Researcher: The target is uS11, a protein of the small ribosomal subunit, from candidate-phyla bacteria. Its site is a face of beta strands bordered by loops and helices.

Target sequence: MADVPEEKPAAPRKGSRKRERKEVRVGIAHVQATFNNTIVTLTDKTGNVVSWASAGSVGFKGSRKSTPFAAQTAAENAARKAMDMGLKQVEVFVKGPGAGREAAIRSLQAVGLEVTAIRDVTPIPHNGCRPPKRRRV

Starting minibinder, 70 residues: SLAAELEKIQDRLEEAASEALDRLDDLYDEGESPESPIVRSVRSRLNGLIPAVIANQYTVEEAAQEEANQ

Folding the sequences together gives this model.
């Protein structure tokens, strides 16, 4: 009878990230805007990764990875994937002084994510900045 | 320079992680093995690379700072 109306991609659609993944409507956007790169990771509240992108992963190399445009592209890429999985709201944890930090945050909003808070969680320098290597090679 | 070589390593790491996850998404879109236990395990392991990508970025920055201080 007419039980299979089309091709028959019968089972593969289960658990797809596309529609039954409403488990992540509210999450955290980790924006790591370093001098040389911008890495955007979107997670749920427990830290499980929903999506990620970096300036390098979206095609920028070398000095171009440090630009606001690269950060915008990375954030857009990650956000679009996460929104396909149902993400609607994020709290943004931003780290680092890089040129892309504002561009990444603006891009998350521009794609459609509601940013409920922005926290600057720039890490303490590793303190290993003391140069223990200045004697070696 | 050391910083330049570490940057190349970081570039390769970012590309590899992205390409591998894209390959898994392609399999899902084709209906091949959407959420088999094996695919879920591989995806979980690949997502585990993201902390390493981030950690390596910090190391590259330390190397660049060291060179700037010379």
């Amino acid at each position: 009878m007419a039980d299979v109306p089309e091709e028959k991609p019968a089972a593969p659609r289960k658990g797809s990230r596309k529609r039954e993944r409403k488990e992540v409507r509210v999450g955290i956007a980790h924006v790591q805007a370093t001098f040389n790169n911008t890495i955007v990771t979107l997670t749920d509240k427990t830290g499980n990764v929903v999506s990620w992108a970096s300036a390098g992963s979206v095609g920028f190399k070398g000095s171009r990875k440090s630009t606001p445009f690269a950060a915008q592209t990375a954030a857009e890429n990650a956000a679009r994937k996460a929104m396909d999985m149902g993400l609607k709201q994020v709290e943004v944890f931003v780290k680092g002084p890089g040129a892309g930090r504002e561009a990444a945050i603006r891009s998350l909003q521009a794609v459609g994510l509601e940013v409920t808070a922005i926290r600057d969680v720039t890490p303490i320098p590793h303190n290993g900045c003391r140069p223990p290597k200045r004697r070696r090679v | 320079s050391l910083a330049a070589e570490l940057e190349k390593i970081q570039d390769r790491l970012e590309e590899a992680a992205s390409e591998a996850l894209d390959r898994l998404d392609d399999l899902y879109d084709e209906g091949e093995s959407p959420e088999s236990p094996i695919v879920r395990s591989v995806r979980s392991r690949l997502n585990g690379l993201i902390p390493a990508v981030i950690a390596n970025q910090y190391t590259v920055e330390e190397a660049a700072q060291e060179e700037a201080n010379q």

How do they meet?

Modeller: Every structure and outcome here is a prediction, and none of these binders has been made or measured. The binder's first helix rests A17 and L21 against target W52, while its E14 hydrogen-bonds to target N37 and S54. The second helix lays I50, I54, Q57 and E61 across the strands.

Researcher: The first step mutates a binder loop, E to V at position 35. What happens?

Modeller: Computed binding goes down sharply. The glutamate has no stable target contact, yet the variant cannot be placed reliably, so the contacts leave this unexplained.

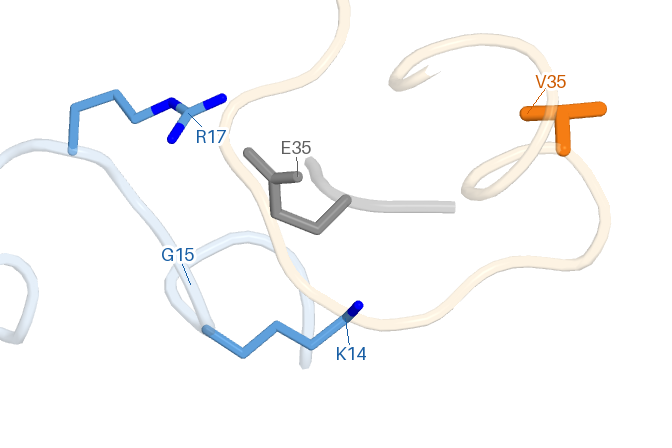
E to V at position 35, overlaid on the earlier pose near target K14, G15 and R17, with the old side chain gray, the new one orange and target residues blue. Only one of the repeated predictions is pictured each time, with dashes for its possible hydrogen bonds; only those that persist from model to model count as bonds in the text.

Researcher: And S to A at position 18, with E to Q at position 61?

Modeller: The pair is predicted to bind worse. Binder S18 only grazes target W52 and S57, whereas E61 hydrogen-bonds to target T34 and the backbone of F35 and N36. An amide may accept those bonds less well than a carboxylate, but the new pose is uncertain and neither mutation is isolated.

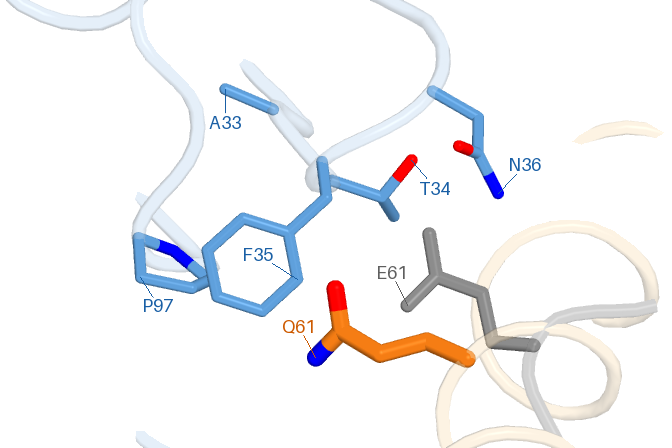
E to Q at position 61, with target T34, F35 and N36.

Researcher: What about I to W at position 50?

Modeller: It is predicted to weaken binding. The isoleucine sits against target T41, V49 and W52. Tryptophan gives no dependable pose, perhaps because its rigid rings are too bulky there.

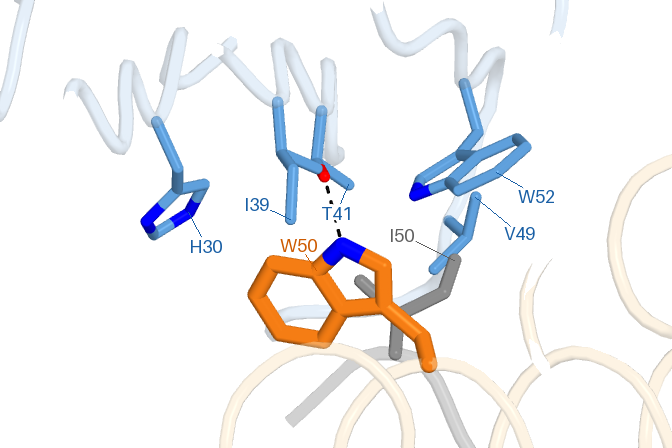
I to W at position 50, with target T41, V49 and W52.

Researcher: And I to M at position 50?

Modeller: This is predicted to bind much more tightly, and it becomes the incumbent, the design that subsequent steps build on and are compared with. Methionine touches the same target residues, so its flexible, unbranched chain probably fits them better. Elsewhere, binder Y28 gains contact with target M85, and binder N47 and E61 gain hydrogen bonds to the target's V49 backbone and N36, respectively.

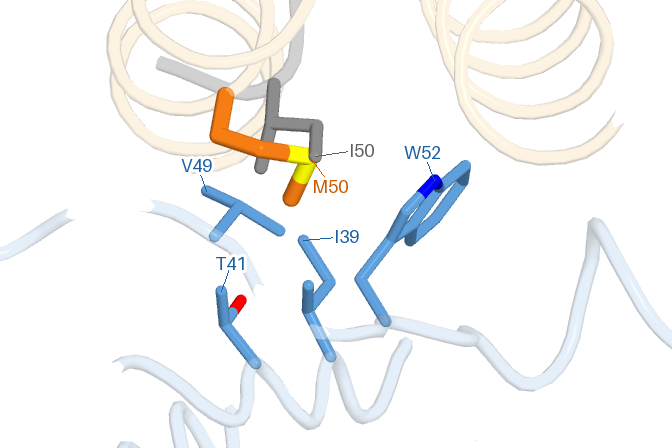
I to M at position 50, with target T41, V49 and W52.

Researcher: What does S to I at position 18 do?

Modeller: Computed binding goes down. Isoleucine presses against target W52 and S57, which serine only brushes, and binder Y28 reaches target R21. The added contact does not explain the loss, though crowding is possible.

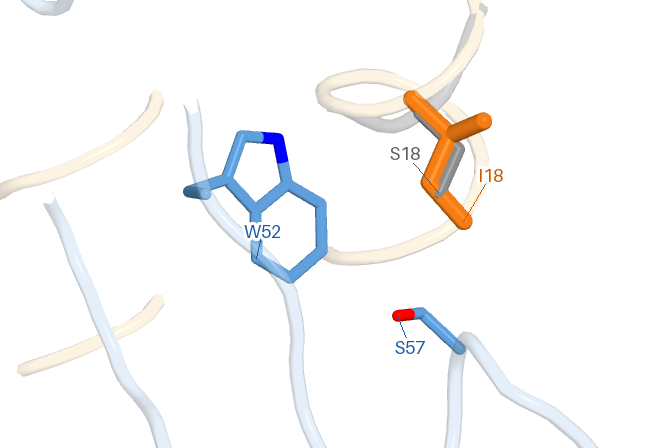
S to I at position 18, with target W52 and S57.

Researcher: How about D to A at position 22, with Q to Y at position 57?

Modeller: Together they are predicted to bind far worse. Alanine gives up a faint contact with target K81. Binder Q57 lies against target T34, N37 and I39 and hydrogen-bonds to N37; tyrosine keeps those neighbours but bonds to T34 and the backbone of N37 and T38. Binder E14, A17 and E61 all lose hydrogen bonds, suggesting a wider disturbance.

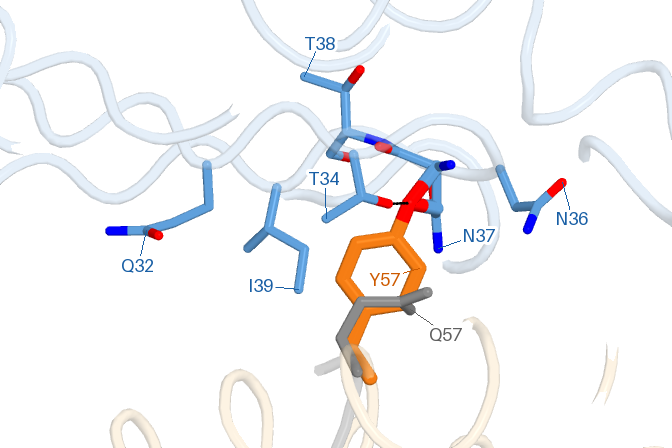
Q to Y at position 57, with target T34, N37, T38 and I39.

Researcher: And P to E at position 34, with M to I at position 50?

Modeller: Computed binding goes down steeply. The binder's loop loses a proline that touches target K22, and no clear pose emerges. Undoing the methionine plausibly costs much, given its effect alone, while the proline's share is unknown.

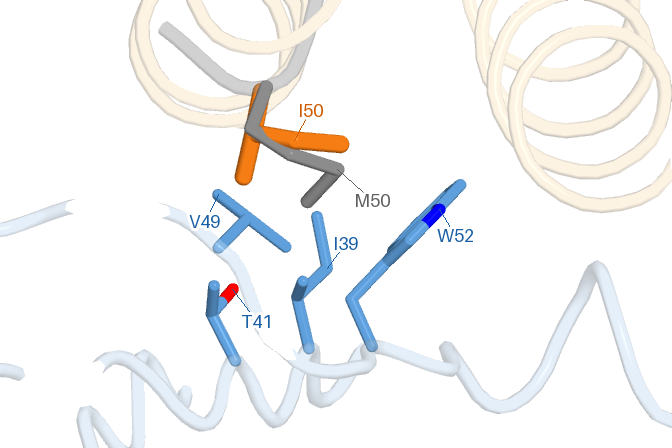
M to I at position 50, with target T41, V49 and W52.

Researcher: What about Q to I at position 57?

Modeller: It is predicted to bind much more weakly. The placement is uncertain, but isoleucine's side chain cannot replace the hydrogen bond to target N37, which suggests that glutamine's polar tip matters.

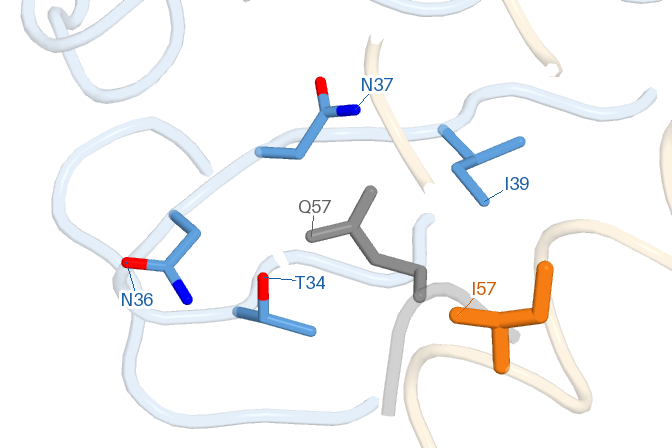
Q to I at position 57, with target T34, N37 and I39.

Researcher: On the first helix, what does E to L at position 14 do?

Modeller: That mutation is predicted to weaken binding greatly. The glutamate leans on target W52 and hydrogen-bonds to N37 and S54. Leucine yields no reliable pose, probably because it leaves those polar groups without a partner.

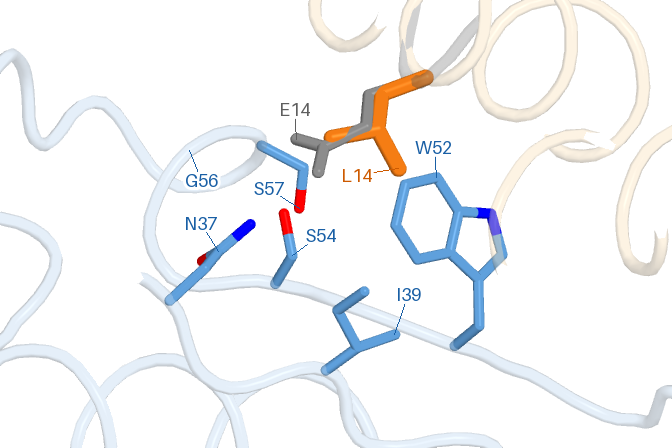
E to L at position 14, overlaid on the earlier pose near target N37, W52 and S54.

Researcher: And E to Y at position 61?

Modeller: The variant is predicted to bind worse. Tyrosine lies against target T34, F35 and P97, but the hydrogen bonds to T34, F35 and N36 disappear. Ring packing apparently does not repay them.

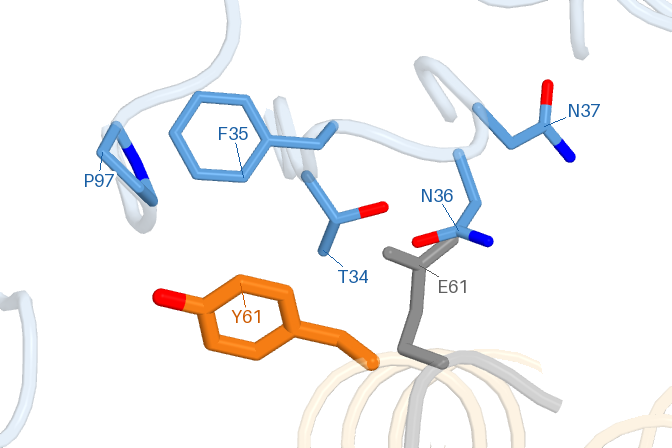
E to Y at position 61, with target T34, F35, N36 and P97.

Researcher: What about E to R at position 61?

Modeller: Computed binding goes far down. No trustworthy pose remains. The target loop around F35 and N36 seems to offer hydrogen-bond donors, which suit a carboxylate, whereas arginine is itself a donor.

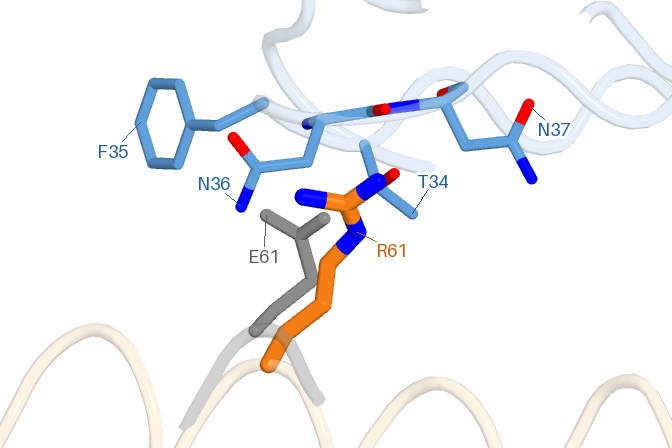
E to R at position 61, overlaid on the earlier pose near target T34, F35 and N36.

Researcher: In the binder's loop, how does E to W at position 35 fare?

Modeller: It is predicted to bind far more weakly. The glutamate only skims target K22, too little to explain why the pose becomes uncertain. Since valine also fares badly, this loop may prefer an acidic residue near the target's basic N-terminal stretch.

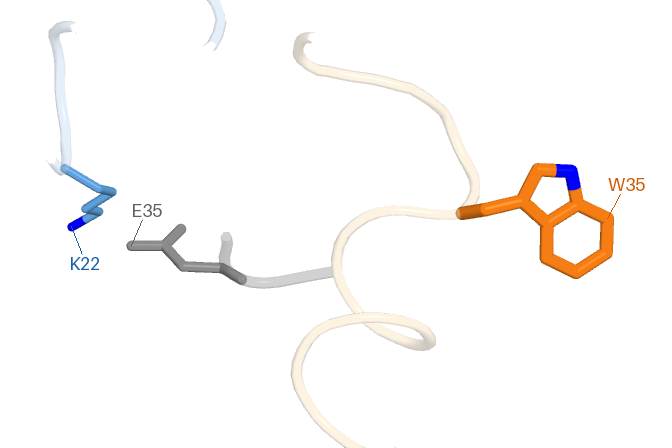
E to W at position 35, overlaid on the earlier pose near target K22.

Researcher: And A to E at position 55, with Q to L at position 57?

Modeller: This step is predicted to weaken binding severely. The binder adopts a different pose. Its position 55, previously free, touches target Q32 and I39 and bonds to Q32 through its backbone, while L57 keeps none of glutamine's contacts. That loss may contribute, but the effects cannot be separated.

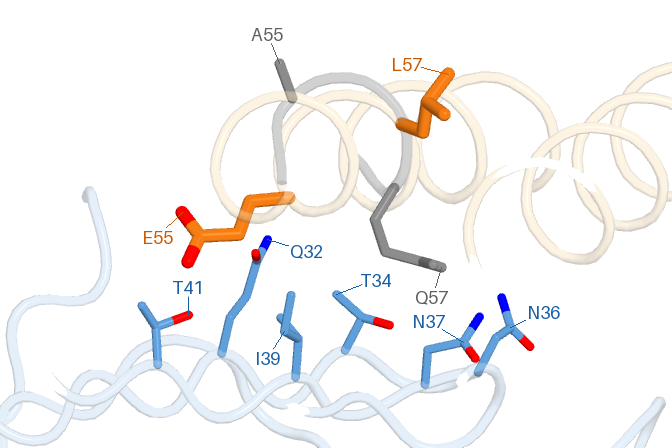
Q to L at position 57 and A to E at position 55, with target Q32, T34, N37 and I39.

Researcher: What about A to L at position 17?

Modeller: It is predicted to bind much worse. Alanine sits close enough to target W52 for the binder backbone to hydrogen-bond to it. Leucine leaves the pose unresolved, and its bulk probably blocks that approach.

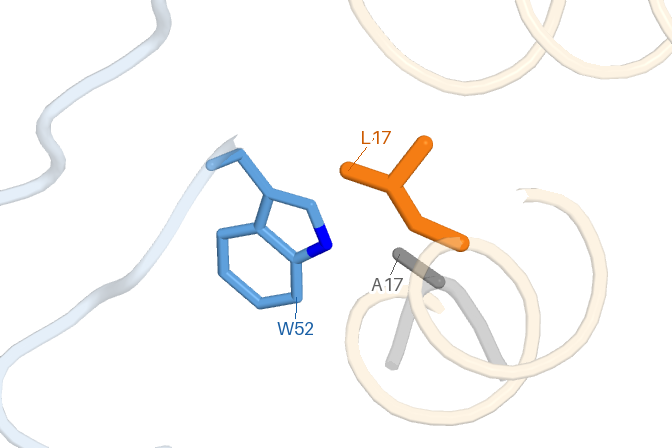
A to L at position 17, with target W52.

Researcher: And D to I at position 25?

Modeller: Computed binding goes up, making this the incumbent. Aspartate has no lasting target contact, whereas isoleucine reaches from the first helix to target K81. Lysine has a long hydrocarbon stem beneath its charge, which likely suits a nonpolar neighbour.

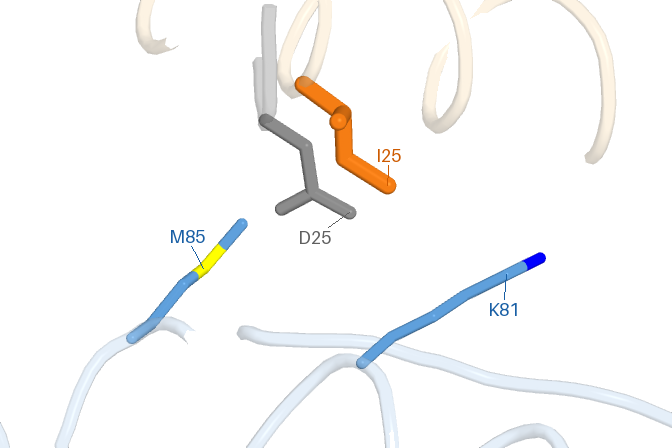
D to I at position 25, with target K81 and M85.

Researcher: How about Y to E at position 58, with E to A at position 66?

Modeller: The pair is predicted to strengthen binding, and both enter the incumbent. The tyrosine hydrogen-bonds to target Q32 and K95 and touches T34; glutamate instead forms a salt bridge with K95. Binder position 66 has no steady contact either way. The pose shifts, and binder Y28 meets target R21. Charge pairing is a plausible reason, but neither mutation can take the credit alone.

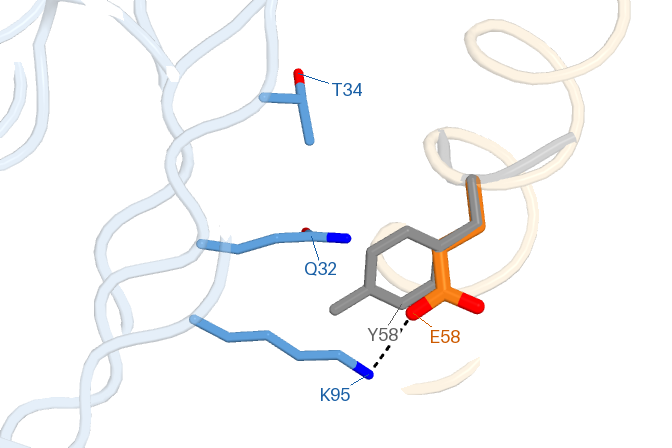
Y to E at position 58, with target Q32, T34 and K95.

Researcher: And S to D at position 18, with Q to A at position 57?

Modeller: That design is predicted to bind more weakly. Aspartate hardly reaches target W52 and K81. Alanine loses the hydrogen bond to target N37 and only brushes Q32, T34 and I39. Binder E14 and E61 also lose bonds to target S57 and N36, respectively. Either mutation could contribute.

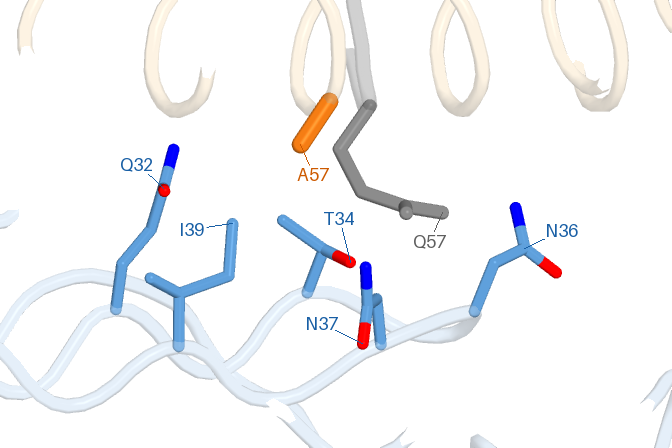
Q to A at position 57, with target Q32, T34, N37 and I39.

Researcher: What does Y to E at position 28 do?

Modeller: Computed binding is about unchanged, so the incumbent stays. The tyrosine rests on target R21 and M85, while glutamate just grazes M85 in a shifted pose. The ring's contacts appear dispensable.

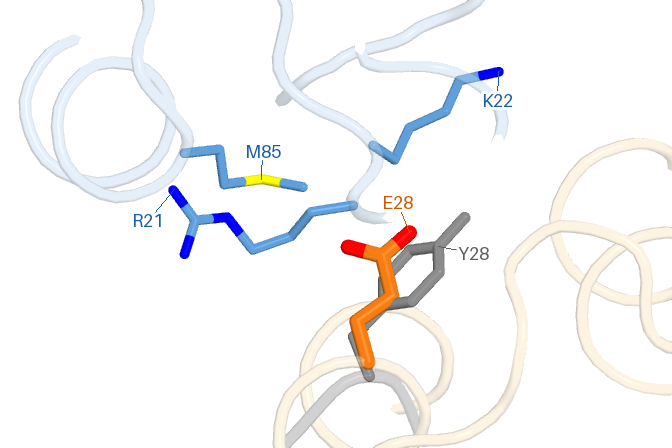
Y to E at position 28, with target R21, K22 and M85.

Researcher: Which design comes out best overall?

Modeller: The one carrying M50, I25, E58 and A66. It is predicted to bind far better than the start, with a confidently modelled interface.

Final sequence: SLAAELEKIQDRLEEAASEALDRLIDLYDEGESPESPIVRSVRSRLNGLMPAVIANQETVEEAAQAEANQ

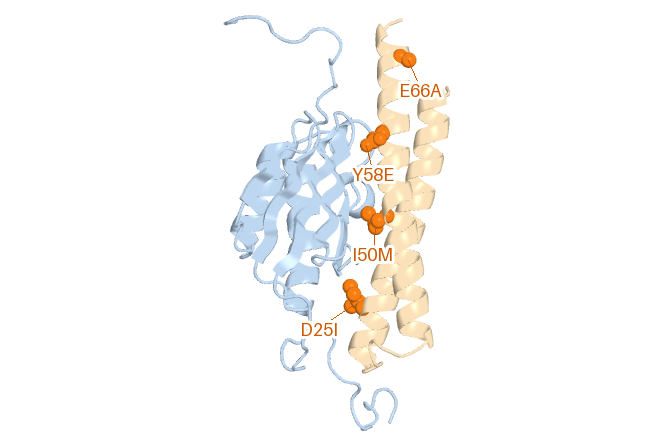
The final complex, with the target pale blue, the binder pale orange and side chains that differ from the start as orange spheres.

Researcher: So what does this target want from a binder?

Modeller: The predictions favor a closely fitted nonpolar centre, with flexible methionine at binder position 50 against target T41, V49 and W52, and small residues at 17 and 18 beside W52. Next to it they favor hydrogen-bonding side chains: E14 for target N37 and S54, Q57 for target N37, and E61 for target T34 through N36. At the edges they favor isoleucine at 25 against target K81 and, less certainly, glutamate at 58 facing target K95. They disfavor extra bulk at binder positions 17 and 18, tryptophan at 50, hydrophobic replacements at 14, 35 and 57, and tyrosine or especially arginine at 61.